# Side-chain replacements in a minibinder for a DUF2147 protein

A phenylalanine on one strand of the DUF2147 domain-containing protein offers a binder a broad aromatic surface. Around it lie tyrosines, aliphatic side chains and loops carrying both kinds of charge. This site was the target of a 69-residue minibinder.

Target sequence: MRALITALALTASLASAQTPPVASPYAALAGEWSVDLRVALTDPAYSKAMVLNIGTDRAITGSFYDSEILAGRAGTAQGRQCVAFRTTDGQGMYHSSACLIDGKMVGQTWAEGRNFVLPWTATRK

Starting binder: MPTYEEIKAEVAKFPGGIVSQLNLNMMIARFLADQSDEDKEAWYKRYFEQDKDDPEKWRLVPEEEARRR

Computed backbone of the complex, before any changes:
Amino acid sequence: MRALITALALTASLASAQTPPVASPYAALAGEWSVDLRVALTDPAYSKAMVLNIGTDRAITGSFYDSEILAGRAGTAQGRQCVAFRTTDGQGMYHSSACLIDGKMVGQTWAEGRNFVLPWTATRK
Amino acid sequence: MPTYEEIKAEVAKFPGGIVSQLNLNMMIARFLADQSDEDKEAWYKRYFEQDKDDPEKWRLVPEEEARRR
Repeated sequence: MRALITALALTASLASAQTPPVASPYAALAGEWSVDLRVALTDPAYSKAMVLNIGTDRAITGSFYDSEILAGRAGTAQGRQCVAFRTTDGQGMYHSSACLIDGKMVGQTWAEGRNFVLPWTATRK
Repeated sequence: MPTYEEIKAEVAKFPGGIVSQLNLNMMIARFLADQSDEDKEAWYKRYFEQDKDDPEKWRLVPEEEARRR
């Protein structure tokens, strides 16, 4: 864990001013994802798009399940990169969160007021 | 396993008793978390019928029909 921090910081300061902007930790989260919403892997394919635009302030805009992302935020801690946001479709308020694990988003959606949680995975499109 | 009355109470929360595929999948994930994929399939086929015009919409079947399924 400690060697991770040291190597990253040192290479940026001496030769770095002339390079393109270093990709933020949010670049690995941003973009288009295919969210697998099947409850059983033997079910017919049922996937929905998640589109994440992540600003320098960690705010997320975009869409999931064709609904506008509300109150979206990116964060990092404990070596994990994660997103959280809300959506609504007129049938309820949904809270989604996911973390990037081995190139996939591993997460869940909680349907507020109905006390349902659906775990899911997403692959980059 | 939820009773028919518990399922009906959840479905009543949706306008017109119409449950989206997402909310059906969430209901299955809540109620049948530890069941096999085969048992989950049998459950939703017992209690729900897919809308004829929209394959991502579902309705609760009447209790007597669910008993026969």

Every structure here was predicted, and every binding outcome was inferred from those models rather than measured.

In the starting model, the binder's second helix lay across the site, with M26 and M27 against target F116 and L22 against target L37 and Y65. The other helices and the loops added further contacts. Each variant was built on and compared with the working design, the best sequence up to that point, and its replacements were kept only if it came out ahead.

## 1. R30G

Replacing R30 in helix 2 with glycine was predicted to improve binding, and the change was kept. The arginine had rested against target N115 and F116, whereas glycine only grazed F116. Meanwhile, binder F31 gained contact with F116, and binder M26 with target W110. Removing a long side chain may have let its hydrophobic neighbours settle closer.

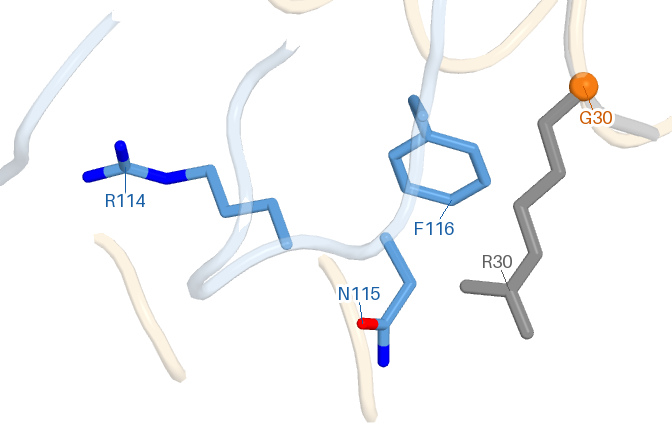
R30G beside target R114, N115 and F116, with the old side chain in gray, the new residue in orange and the target in blue. Each close-up shows one of several predicted models, with close polar atoms joined by dashes; the text goes by what most predictions agree on, which may be fewer bonds.

## 2. M27H

M27H, also in helix 2, came out far behind in the prediction. Methionine had lain against target F116, but with histidine the binder could not be placed reliably, leaving no new contacts to interpret. A rigid, polar ring is plausibly a poor substitute for a flexible, nonpolar chain on this surface.

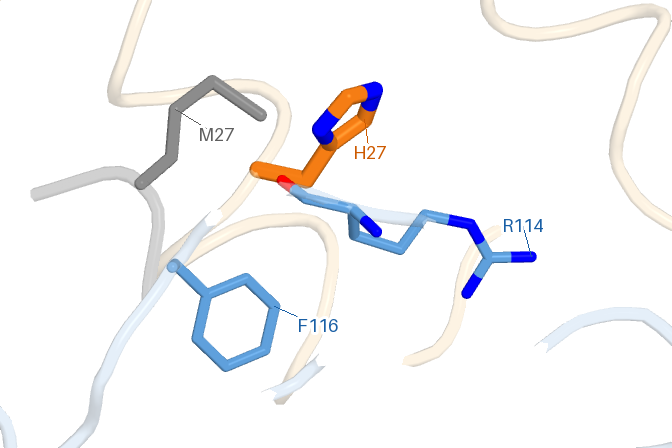
M27H with target R114 and F116.

## 3. A29W

The helix 2 replacement A29W was predicted to be deleterious. Alanine had only brushed target V39, V117 and L118, while tryptophan pressed against V39, L118 and P119. The added contact does not explain the setback, though such a large ring may be hard to accommodate.

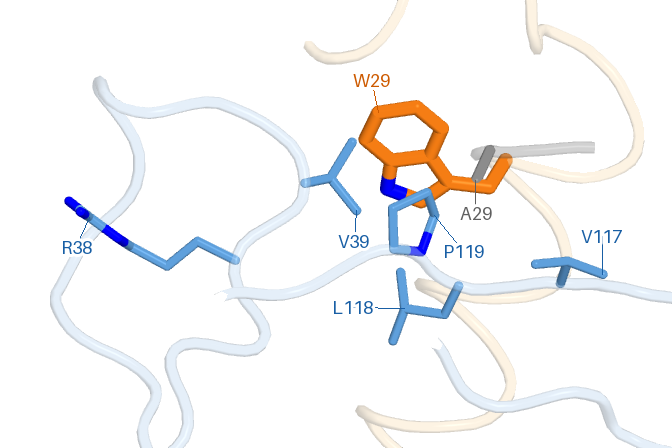
A29W among target V39, V117, L118 and P119.

## 4. P15V and Y44R

With P15V in a loop and Y44R in helix 3, the modelled interface improved, and both entered the working design. Valine touched target Q91 as proline had. Arginine gave up the tyrosine's hydrogen bond to target D43 and found no stable partner, while binder N23 gained a hydrogen bond to target R114. Neither replacement can be credited alone.

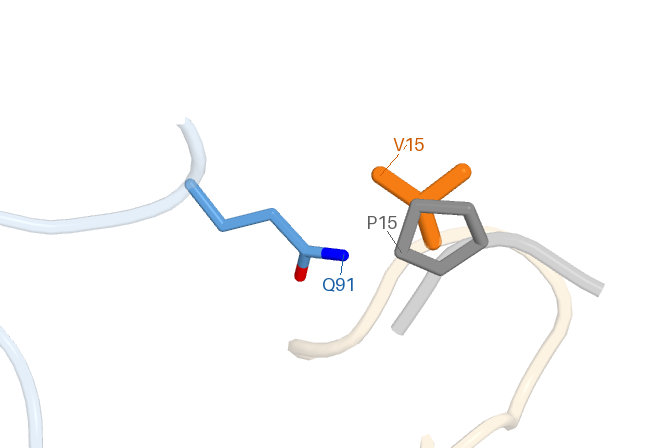
P15V next to target Q91.

## 5. F14Y

The loop replacement F14Y was predicted to be neutral and was not kept. Tyrosine preserved the contact with target R114 and added a hydrogen bond to it, but binder N23 lost its own bond to that arginine. These and other shifts along helix 2 may have cancelled out.

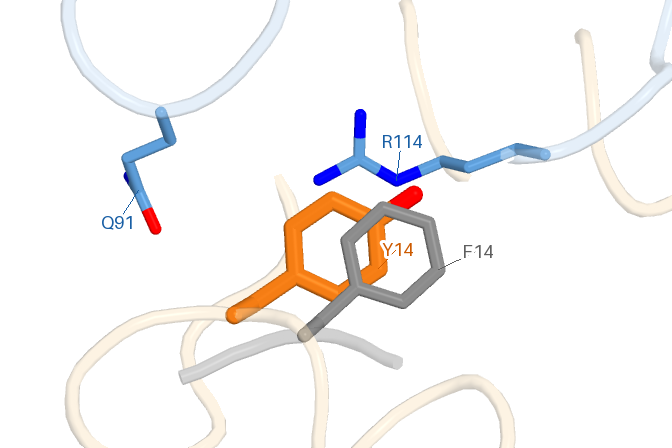
F14Y with target Q91 and R114.

## 6. L22I and N23V

Together, L22I and N23V in helix 2 were predicted to impair binding. Isoleucine still met target L37 and Y65 but lost leucine's contact with Y94. Valine, which has no polar side-chain group, could not reproduce asparagine's hydrogen bonds to target Y94 and R114. Both new residues also branch near the backbone, which helices tend to disfavour, so either could have contributed.

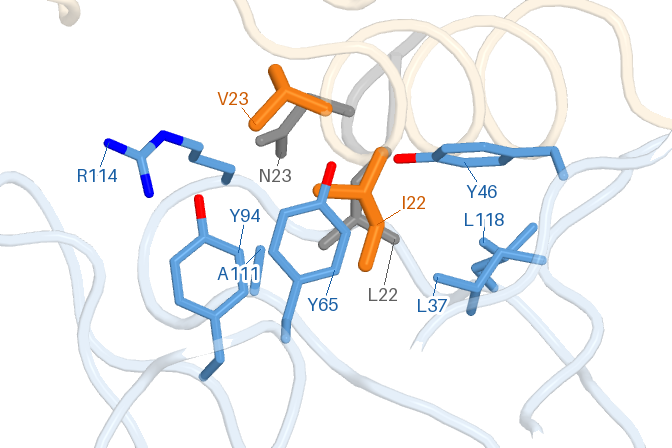
L22I and N23V amid target L37, Y46, Y65, Y94 and R114.

## 7. K40M

K40M in helix 3 finished level in the prediction, so lysine stayed. It had only skimmed target V39, and methionine made similarly faint contact with V39 and A40. The more hydrophobic chain apparently found little surface to cover.

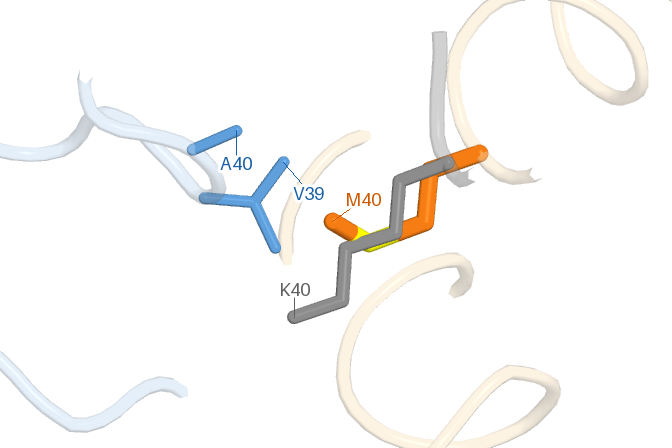
K40M near target V39 and A40.

## 8. V15P and M27L

Restoring the loop proline with V15P, alongside M27L in helix 2, left predicted binding about the same, and neither was adopted. Leucine lay against target F116 as methionine had, consistent with a preference for nonpolar chains there. Proline made less contact with target Q91 than valine, but binder F14, I18 and S20 picked up interactions with that residue. The pairing could conceal opposing effects.

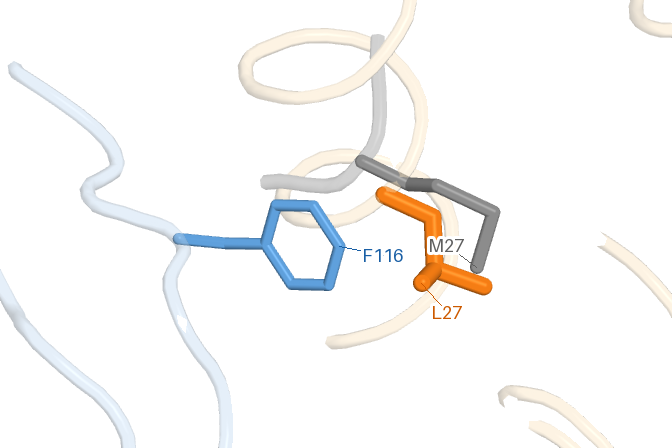
M27L beside target F116.

## 9. F14T

Threonine at loop position 14 was predicted to be neutral, and F14 remained. The smaller residue lost most of the ring's contact with target R114, while binder K13 gained a hydrogen bond to the backbone of target G113. Taken with F14Y, this suggests a tolerant position that does not require an aromatic ring.

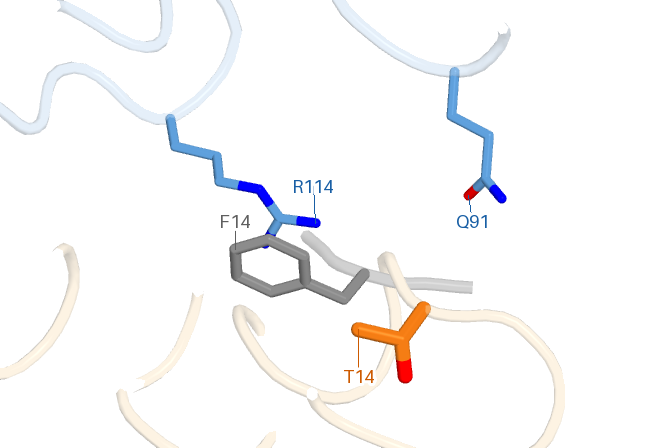
F14T with target Q91 and R114.

## 10. E56K

The modelled interface deteriorated with the loop replacement E56K. Glutamate had leaned on target Y46 and formed a salt bridge with target K48. Lysine lost those interactions and put a positive charge near K48, probably turning attraction into repulsion.

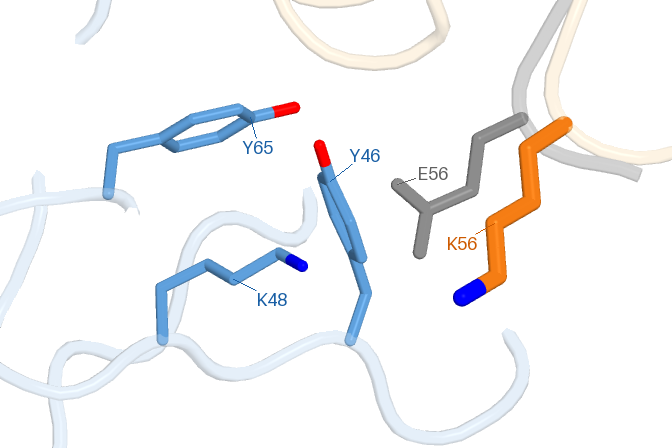
E56K with target Y46, K48 and Y65.

## 11. N25D

N25D in helix 2 was predicted to impair binding severely. Aspartate kept the contacts with target V39 and L118 but lost asparagine's hydrogen bond to the backbone of target L37. It also brought a negative charge close to target D43. The side chains are nearly identical in shape, so the likely cause is chemical: an amide can donate a hydrogen bond, and a carboxylate cannot.

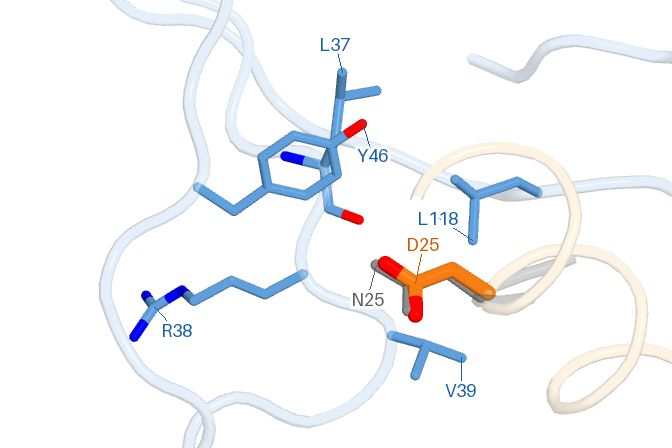
N25D among target L37, V39 and L118.

## 12. K40D

The charge reversal K40D in helix 3 came out behind in the prediction. Old and new residues alike made only glancing contact with target V39, so the contacts offer no clear explanation. Since methionine was tolerated, adding negative charge may have mattered more than losing positive charge.

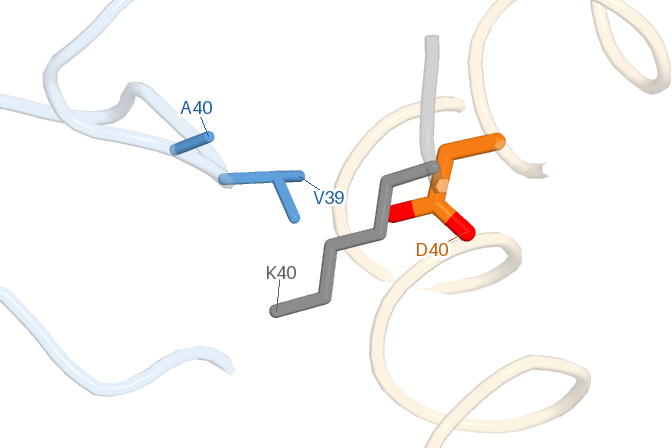
K40D near target V39 and A40.

## 13. E41T

E41T in helix 3 was predicted to be beneficial and joined the working design. Glutamate had hardly reached target T42. Threonine formed a hydrogen bond to target D43, and binder R44 now made a salt bridge with the same aspartate. Removing a negative charge probably made this helix a better neighbour for the acidic side chain.

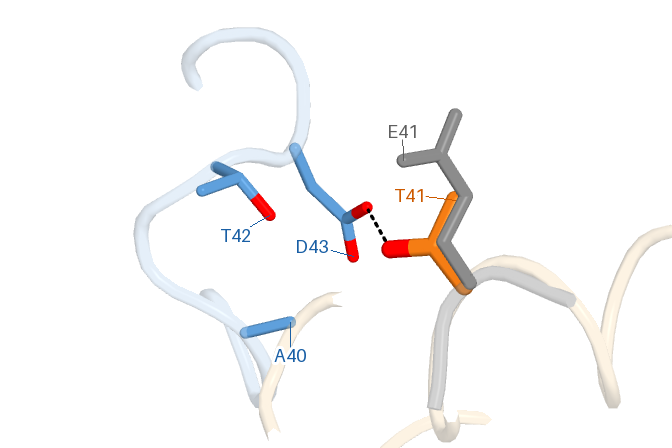
E41T beside target A40, T42 and D43.

## 14. L22K and D37P

Combining L22K in helix 2 with D37P in helix 3 made the modelled interface deteriorate sharply. Lysine reached target D89 for a salt bridge but lost leucine's contact with target L37 and its backbone hydrogen bond to target Y46. Proline stayed against target A40 but lacked aspartate's hydrogen bond to the backbone of target L41. Placing a charge among hydrophobic residues could be costly, as could losing that bond.

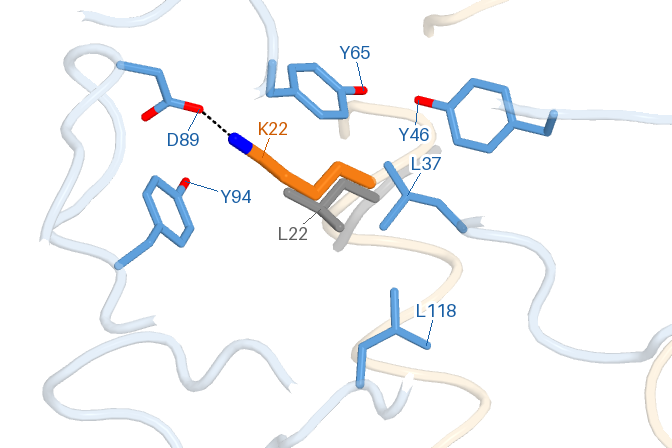
L22K amid target L37, Y46, Y65, D89 and Y94.

## 15. D37Q

On its own, D37Q was predicted to be strongly deleterious. Like proline, glutamine kept the contact with target A40 and lost the hydrogen bond to the L41 backbone. The shared loss suggests that aspartate's short reach and charge suit this loop, although it does not show that L22K was harmless.

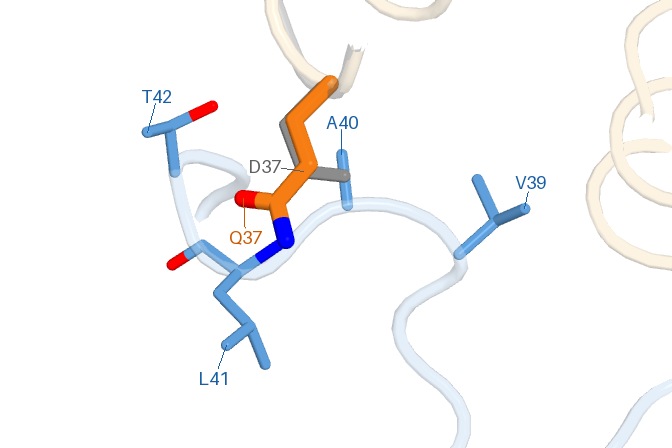
D37Q along target V39, A40, L41 and T42.

## 16. T41P

T41P in helix 3 made no appreciable difference to the prediction, and threonine was retained. Proline lost the hydrogen bond to target D43, while binder K40 gained contact with target V39 and A40, including a hydrogen bond to the V39 backbone. Those gains may have compensated, or the main requirement at position 41 may simply be the absence of glutamate's charge.

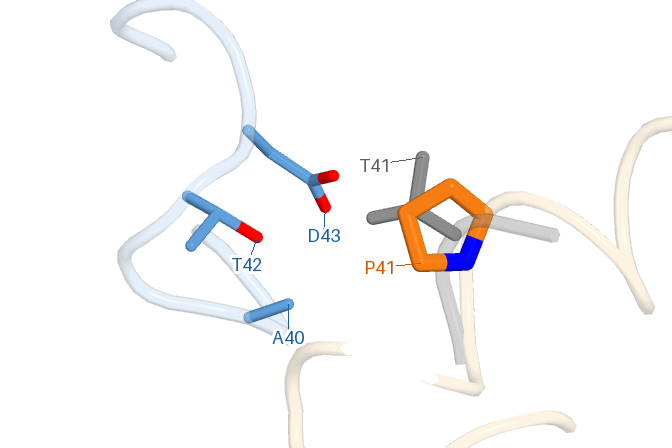
T41P beside target A40, T42 and D43.

## 17. I28M

The helix 2 replacement I28M was predicted to be neutral and was set aside. Both side chains rested on target V39, which seems to accept either nonpolar shape.

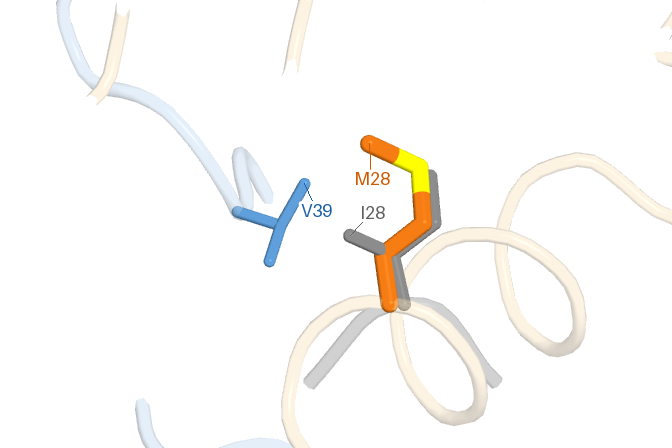
I28M next to target V39.

## What the target wants from a binder

The best design was variant 13, carrying P15V, R30G, E41T and Y44R. It came out far ahead of the start in the prediction, with a confidently modelled interface.

Final binder: MPTYEEIKAEVAKFVGGIVSQLNLNMMIAGFLADQSDEDKTAWRKRYFEQDKDDPEKWRLVPEEEARRR

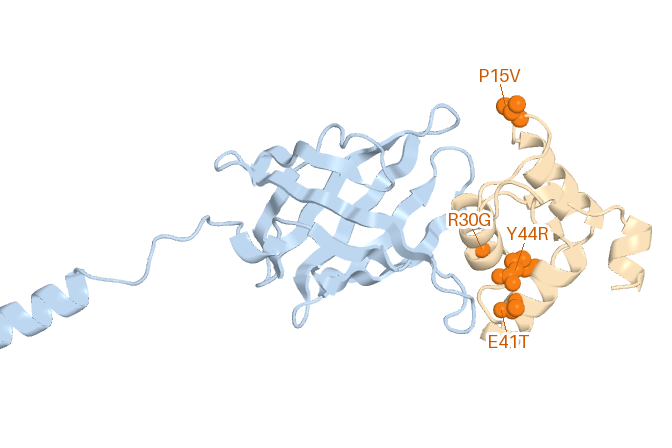
The final complex, with the target in pale blue, the binder in pale orange and side chains that differ from the start as orange spheres.

The predictions favour a largely nonpolar face on helix 2. Binder L22 sat against target L37, Y65 and Y94, while M26, M27 and F31 gathered around target F116 and I28 covered target V39. Leucine at 27 and methionine at 28 appeared acceptable, and small residues fared better than large ones at 29 and 30.

The polar positions look more exacting. The models favour asparagine at 25 and aspartate at 37, bonded to the target backbone at L37 and L41 respectively, and glutamate at 56 opposite target K48. An uncharged residue at 41 suits target D43. Binder N23 and R44 partnered target Y94 and D43, though neither was tested alone.

The predictions argue against histidine at 27, tryptophan at 29, lysine at 56 and acidic residues at 25, 40 or 41. Even a conservative-looking replacement is best avoided if it gives up the hydrogen bond to the target backbone at binder position 25 or 37.